# A nanobody against an actinomycete S1 motif protein

A surface made of short strands and loops poses a mixed chemical problem. Its nonpolar side chains invite burial, while its charges and exposed peptide groups need new partners if a binder displaces their water. The target here, an S1 motif domain-containing protein from Actinomycetes, presented such a surface to a 122-residue nanobody.

Target sequence: MSDLTPRRVRGTVTRHEPYGFYVDFGEKAEGVVVVTMVAQDSSESNPPFPAVGAVIDAVLLGYTEIGGEPRLSVRPQDFESLDE

Starting nanobody: EVQLQASGGGLVQAGGSLRLSCAASGSDWHMVIAAWYRQSPGKERELVAKSVRGATTYADSVKGRFTISNDAAKNTVDLQMNSLKPEDTAVYYCNADFVRDTPRGIHLLNVWGQGTQVTVSS

A model of the two together, with the target as the first chain:
């Protein structure tokens, strides 16, 4: 039950919001990549989002405490943490 | 909490330029939508310019003369106003939407700044 280890997932971008984008990666709920989880520098104003319909890799960081929604990242440093 | 502080207003002759700036207090919030509105005496507040993640829209009356920009690192939104006309005289207000991502969930907030007066003389 305590699956707190980040892991790589692969999914399809389903929609954009001003605050982030959603990814269908095969679970019941879509995951969200918040705008601060896109670029290595989280203060970057308008990091580009992958196009809706694009197939991407992301890191599943865990699930929100309220609602159990998957939290995703596409920051380079989060991928690097997995490779070792 | 986030507060927005607008500045840069003043008196300028027709044809002149002004740059308005709106700065957010609070380091935990990321600005994702920014807008400038204006209100002339006796009229309704109207949208002047809006930026949604860098995609901009403008009121027809200011298109080509005004430019909105934002800087997420400084949490500021600016309005560059060129070729000013007496009709641009108004109190200008900034408005922004912010996001904060936490392990508890995503938090969203909308904030208005105090107005700054722009007066364009003929």
């Amino acid at each position: 039950m305590s699956d707190l280890t980040p892991r790589r997932v692969r999914g399809t971008v389903t929609r954009h919001e001003p605050y982030g984008f959603y990814v269908d990666f095969g679970e019941k709920a879509e995951g969200v990549v918040v705008v601060t989880m896109v670029a290595q520098d989280s203060s970057e104003s308008n990091p580009p989002f992958p196009a809706v319909g694009a197939v991407i890799d992301a890191v599943l960081l865990g699930y929100t405490e309220i609602g159990g929604e998957p939290r995703l990242s596409v920051r380079p440093q989060d991928f690097e943490s997995l490779d070792e | 909490e986030v507060q927005l502080q607008a500045s840069g207003g003043g008196l300028v002759q027709a044809g002149g330029s002004l740059r308005l700036s709106c700065a957010a207090s609070g380091s935990d919030w990321h600005m994702v939508i920014a807008a400038w509105y204006r209100q002339s005496p006796g009229k309704e507040r109207e949208l002047v310019a809006k930026s949604v993640r860098g995609a901009t829209t403008y009121a027809d009356s200011v298109k080509g003369r005004f430019t909105i920009s934002n800087d997420a690192a400084k949490n500021t939104v600016d309005l560059q106003m060129n070729s000013l006309k007496p009709e641009d005289t108004a109190v200008y207000y900034c408005n922004a939407d912010f996001v904060r991502d936490t392990p508890r969930g995503i938090h969203l907030l909308n904030v208005w700044g105090q107005g700054t007066q722009v007066t364009v003389s003929s």

All structures and changes in binding described here came from computation, and none was measured. Residues are numbered sequentially along each chain, without an antibody numbering scheme. Each mutant was built from the template, the best design up to that point, and compared with it.

## The patch around target P18, Y19 and V34

In the starting model, the nanobody's V32 and I33 (CDR1) and V52 and R53 (CDR2) gathered around target P18. From CDR3, V99 and L108 met target Y19, while I106 covered the target's V32 and V34.

The first mutant, V32I+R53F, showed a large decrease in predicted affinity. Binder V32 had rested against target P18 and Y19. R53 had lain along P18, N46 and F49, hydrogen bonding to the backbone of P47. Phenylalanine cannot donate that bond and isoleucine needs more room than valine, but the mutant had no reliable bound model, and the two effects could not be separated.

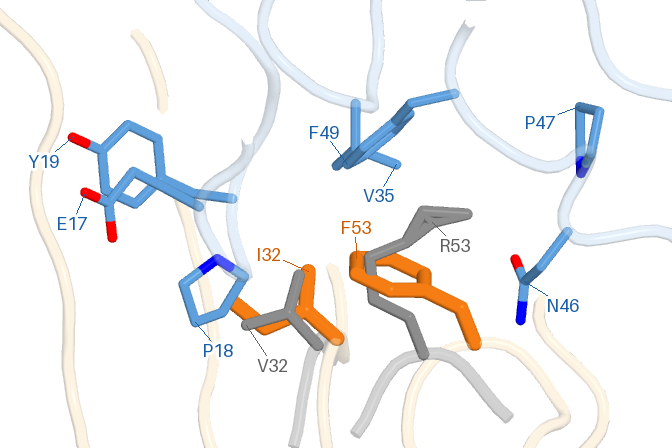
V32I+R53F near target P18, Y19, N46, P47 and F49, with old side chains in gray, new ones in orange and target residues in blue. The close-ups each come from a single predicted structure, whose polar contacts are dashed; the text counts only contacts that most of the models share.

R53Y+G105T came out far behind in the prediction. Tyrosine replaced the flexible arginine with a rigid ring, while threonine added a branched side chain where CDR3's G105 had only grazed target T64. Either could have disturbed the fit, and the complex was too uncertain to show new contacts.

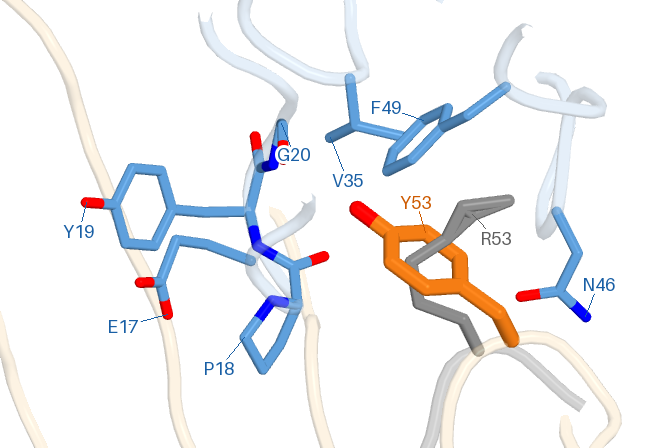
R53Y laid onto the template's pose, near target P18, V35, N46 and F49.

With V32I+D101F, predicted affinity fell steeply. D101, in CDR3, had touched target V34 and formed a salt bridge with target R71. Phenylalanine offered nonpolar surface but no countercharge. No trustworthy arrangement emerged, and the isoleucine might also have contributed.

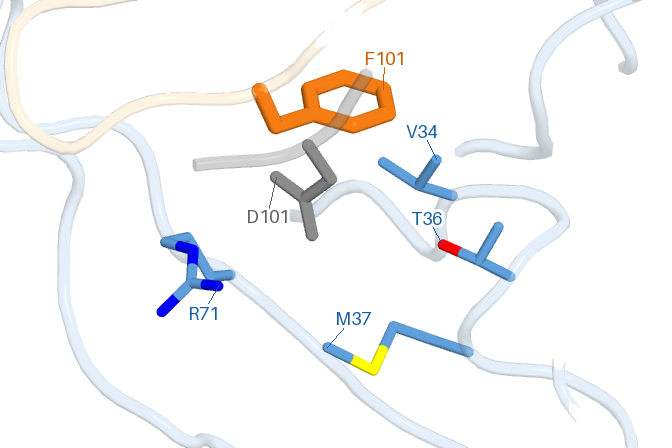
D101F laid onto the template's pose, beside target V34, T36, M37 and R71.

V99P alone put the nanobody far behind in the prediction. The valine had nestled against target Y19 and V34, whereas the mutant could not be placed with confidence. Proline is also largely nonpolar, but it restricts the backbone and lacks an amide hydrogen, so it may have distorted CDR3.

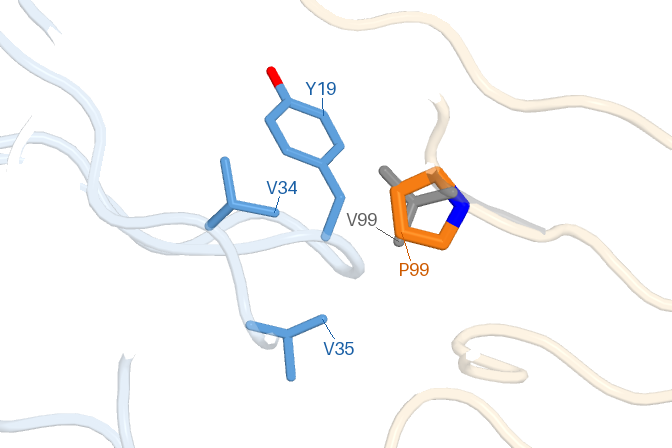
V99P beside target Y19, V34 and V35.

## CDR3 and the target's T64–I66 segment

W29Y+G105R increased predicted affinity and became the template. Neither tryptophan nor tyrosine at CDR1 position 29 kept a persistent contact with the target. R105, however, reached target I66, where glycine had merely brushed T64. Neighboring R104 gained a main-chain hydrogen bond with target E65, while framework A72 lost its bond to target S45. Arginine's long hydrocarbon stem suits an isoleucine neighbor and plausibly helped seat the loop, although neither mutation was tested alone.

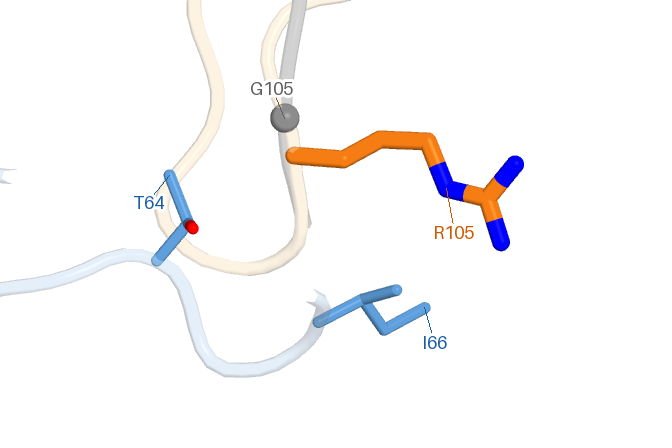
G105R near target T64 and I66.

For R53K+P103Q, the predicted decrease in affinity was large, and no dependable complex was obtained. Lysine kept the charge at position 53 but lacked arginine's broad, flat hydrogen-bonding group. P103 had bonded to target E65 backbone to backbone, and glutamine may have loosened the loop that presented this contact. The cost could not be assigned to either alone.

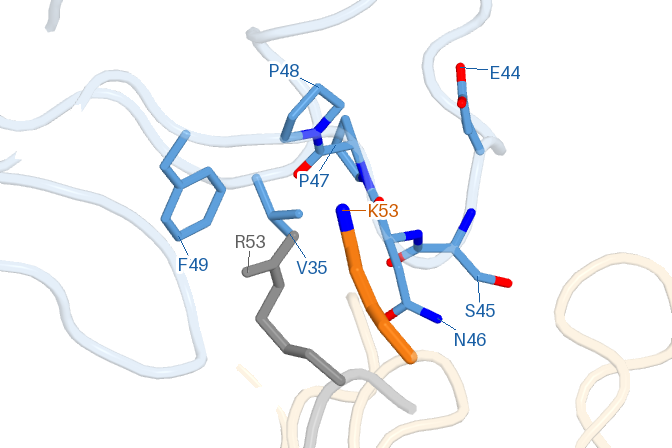
R53K laid onto the template's pose, near target N46, P47 and F49.

D97R came out ahead in the prediction and joined W29Y+G105R in the template. Neither residue at this position, near the base of CDR3, touched the target consistently, so the contacts did not explain the gain. A more positive nanobody might have suited the acidic target, or the loop might have been better supported.

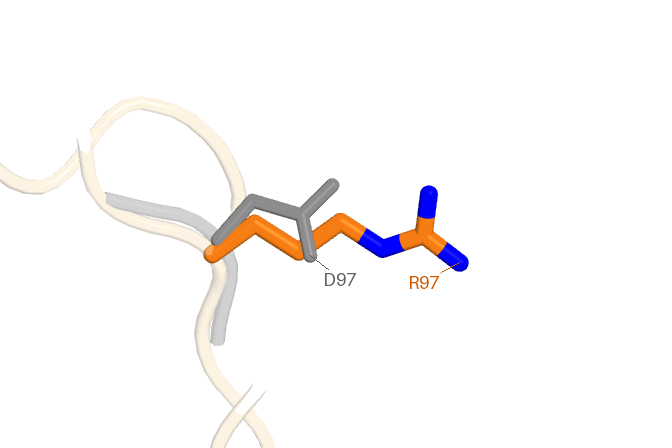
D97R, with no target residue close enough to be drawn.

## The target's S45–F49 loop and the adjoining patch

R53Y on its own sharply decreased predicted affinity. The tyrosine met target V35, N46 and P47, and its backbone bonded to N46, but arginine's contacts with P18 and F49 and its hydrogen bond to P47 were gone. In CDR1, H30 also lost a bond that it made to the backbone of target S45 in the template. The ring apparently settled in a different place and unsettled the neighboring contacts.

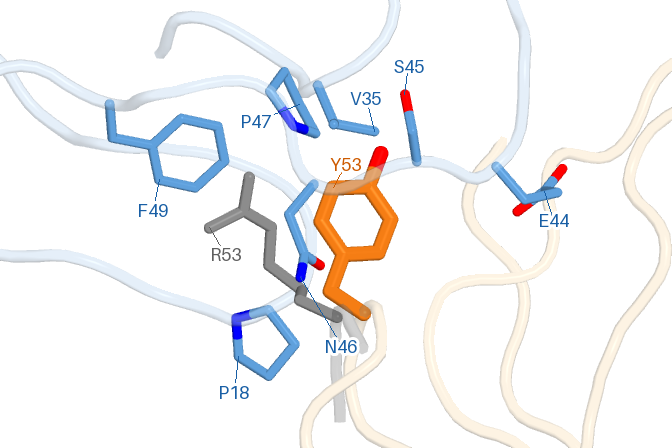
R53Y among target P18, V35, N46, P47 and F49.

The mutant V32A+T102Y finished far behind in the prediction. Alanine still touched target P18 and Y19, though it had less surface to offer. In CDR3, T102 had skimmed target T64 and R71, and the much larger tyrosine only skimmed R71. The bond from binder H30 to target S45 disappeared. Poorer filling at position 32 and unproductive bulk at 102 were both possible causes.

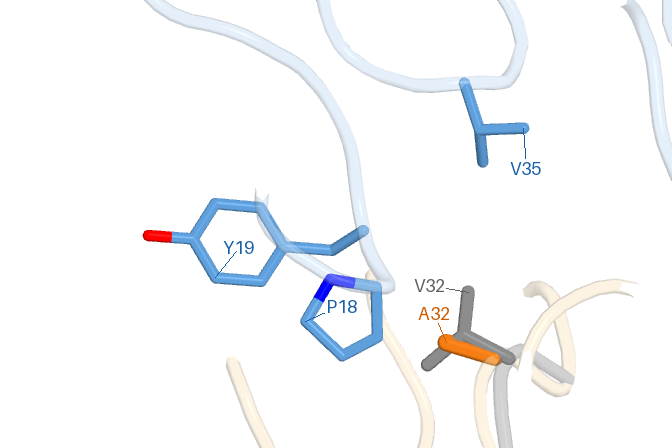
V32A beside target P18, Y19 and V35.

## Target R71 and the neighboring loops

Predicted affinity dropped heavily with D101G, which yielded no reliable binding geometry. Glycine removed the side chain that had touched target V34 and paired with R71, and it also made the backbone more flexible. This single mutation showed that the prediction depended on the aspartate, probably in good part through its salt bridge.

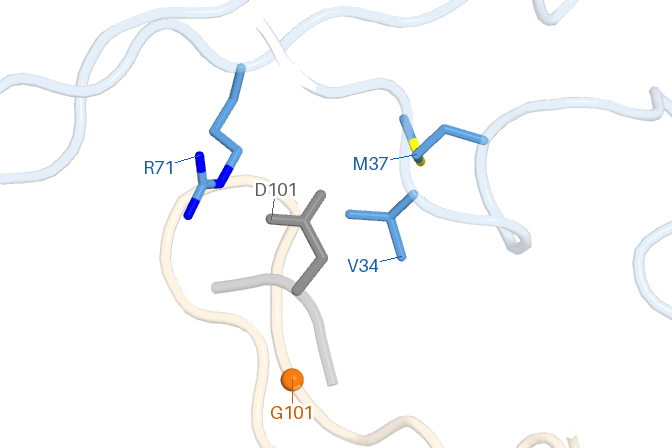
D101G near target V34, M37 and R71.

R53I+R104S also fell far behind in the prediction. Isoleucine retained the contacts with target P18, N46 and F49 but could not bond to P47. Serine preserved R104's main-chain bonds with target E65 and I66 and added a hydrogen bond to E65, yet gave up the arginine's packing against both. Binder H30 again lost its bond to target S45. The new polar contact evidently did not offset the combined losses.

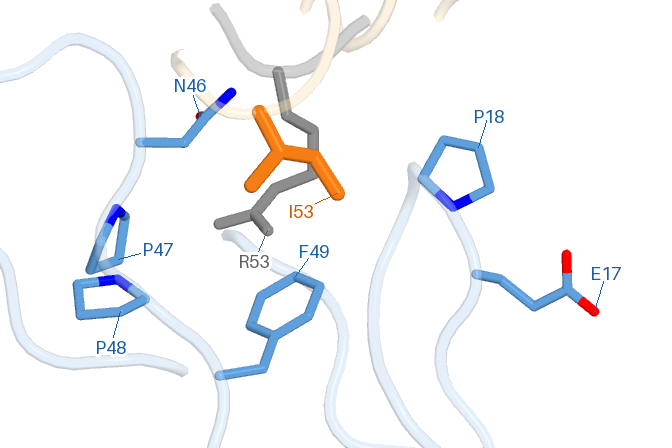
R53I near target P18, N46, P47 and F49.

V32N+P103K brought a large decrease in predicted affinity. The local contacts looked unchanged: asparagine lay against target P18 and Y19, and lysine kept the main-chain bond with target E65. Elsewhere, binder H30 lost its bond to S45 and binder R105 left I66. An amide may have suited the nonpolar patch poorly, or removing proline may have relaxed CDR3.

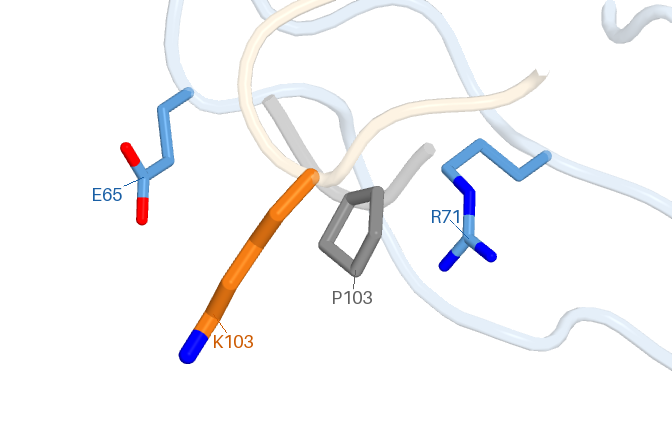
P103K beside target E65 and R71.

With V32T+R53E, the nanobody came out behind in the prediction, though by less than the preceding mutant. Threonine kept valine's contacts with target P18 and Y19. Glutamate only brushed target E17, P18, N46 and F49, and the hydrogen bonds from position 53 to P47 and from H30 to S45 were lost. A carboxylate cannot donate to a backbone carbonyl and could have been repelled by E17, making R53E the likelier cause.

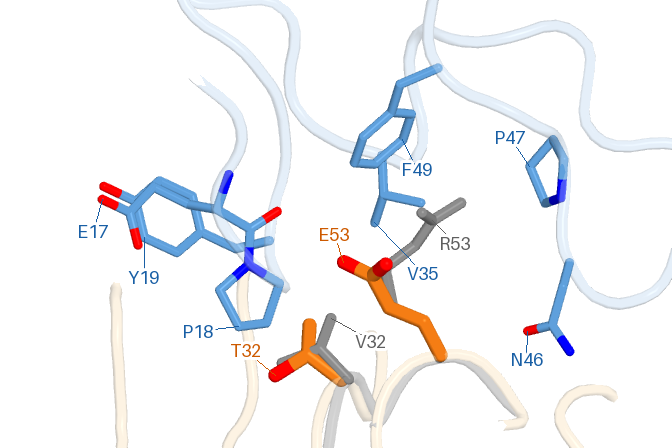
V32T+R53E near target E17, P18, Y19, N46, P47 and F49.

H30S+R53H decreased predicted affinity by a wide margin. H30 had covered target V35, T36 and S45 and bonded to the S45 backbone, whereas the small serine made only a glancing contact with T36. Histidine at position 53 touched target N46 and bonded to the backbone of P18 instead of P47. Binder V52 also lost contact with P18. Shortening both side chains appeared to weaken the hold on this side of the site.

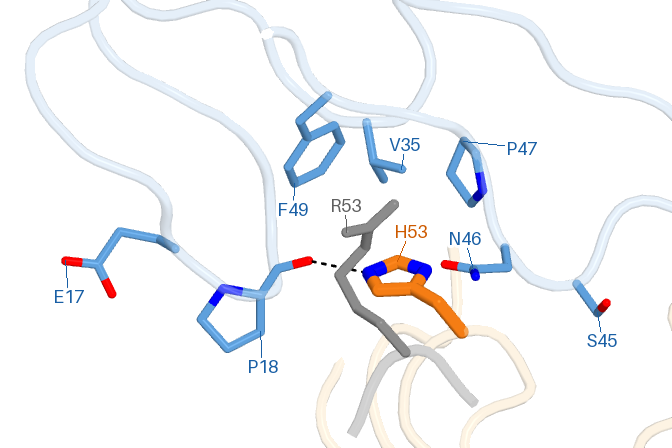
R53H near target P18, N46, P47 and F49.

The prediction placed D101Y+R104G far behind, with no credible bound structure. Tyrosine removed the negative charge opposite target R71, and glycine removed the side chain that had lain along target E65 and I66. The result agreed with D101G, although R104G could have added to the loss.

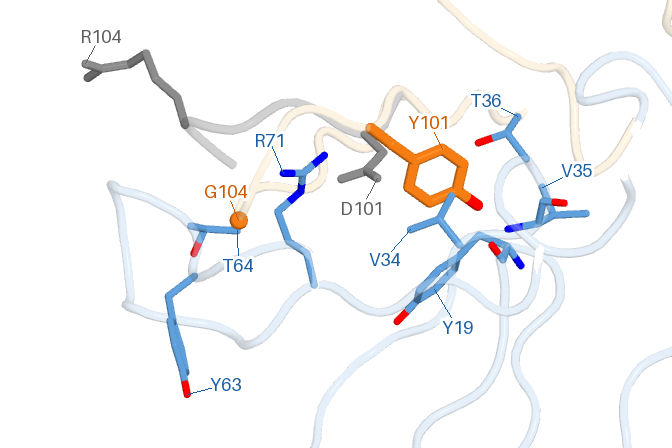
D101Y+R104G laid onto the template's pose, near target V34, Y63, T64 and R71.

## Side chains facing target P18

R53L decreased predicted affinity, though less severely than R53Y. Leucine preserved the contacts with target P18, N46 and F49, and its backbone bonded to N46, but the bond to P47 was absent. The comparison suggested that an aliphatic chain could do part of arginine's work, and that the charged, hydrogen-bonding tip supplied something more.

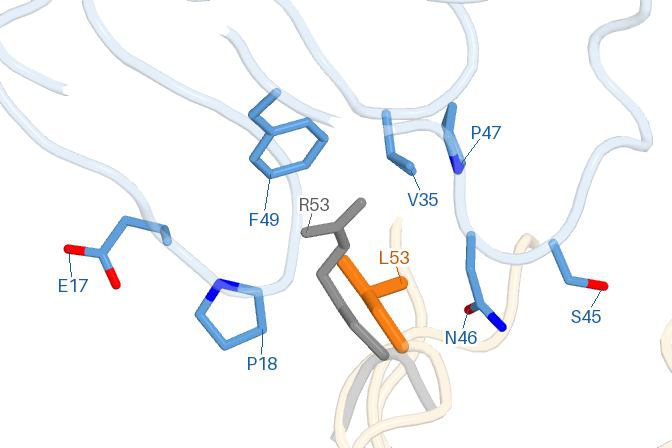
R53L among target P18, N46, P47 and F49.

V32T+I33V came out ahead in the prediction and was carried forward. Threonine still met target P18 and Y19, and valine still met P18, so the contacts did not account for the increase. Threonine resembles valine in shape, while I33V trims a single carbon; a subtle adjustment of fit was possible, but neither mutation was isolated. The gain also supported the suspicion that glutamate had handicapped V32T+R53E.

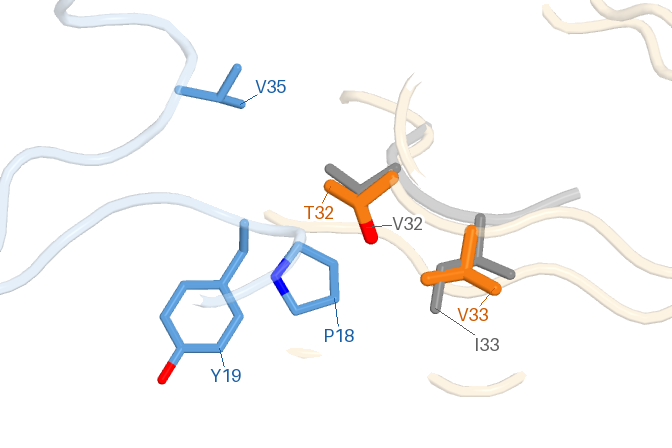
V32T+I33V beside target P18, Y19 and V35.

## What the site favored

The best design carried W29Y+V32T+I33V+D97R+G105R. Its interface was modelled with confidence, and its predicted affinity was far above that of the starting nanobody.

Final nanobody: EVQLQASGGGLVQAGGSLRLSCAASGSDYHMTVAAWYRQSPGKERELVAKSVRGATTYADSVKGRFTISNDAAKNTVDLQMNSLKPEDTAVYYCNARFVRDTPRRIHLLNVWGQGTQVTVSS

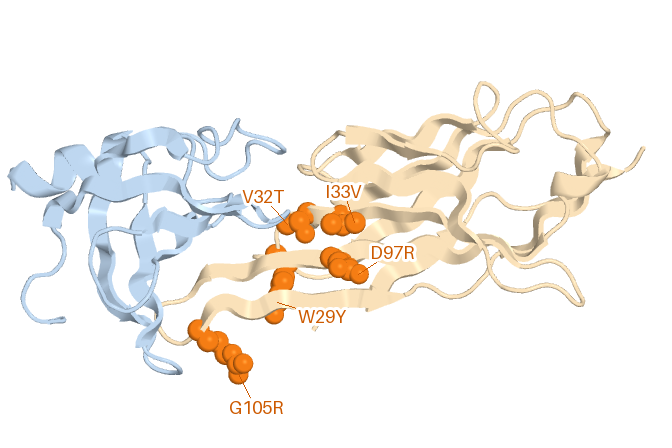
The whole final complex, with the target in pale blue, the nanobody in pale orange and the side chains that differ from the start as orange spheres.

The predictions favored a largely nonpolar center with specific polar contacts around it. Compact, branched side chains at binder positions 32 and 33 faced target P18, with threonine at 32 also meeting Y19. V52, V99, I106 and L108 completed the cover over the target's P18, Y19, V32 and V34, though of these only V99 was varied.

Around that center, the predictions favored arginine at binder position 53, spanning target P18 and F49 and bonding to P47, and aspartate at 101, opposite target R71. Every mutant altered at either position fell behind. The preferred design also kept H30 against target V35, T36 and S45, and P103 and R104 paired with the backbone at target E65 and I66, with R105 alongside I66; the evidence for these came from double mutants. Arginine was preferred to aspartate at 97 despite making no lasting contact.

The changes to avoid, by these predictions, were replacing R53, even with a residue that kept its nonpolar contacts, removing the carboxylate at 101, and putting proline at 99. Less certainly, the predictions also disfavored shrinking H30 or R104, replacing P103, and departing from a valine-like shape at binder position 32.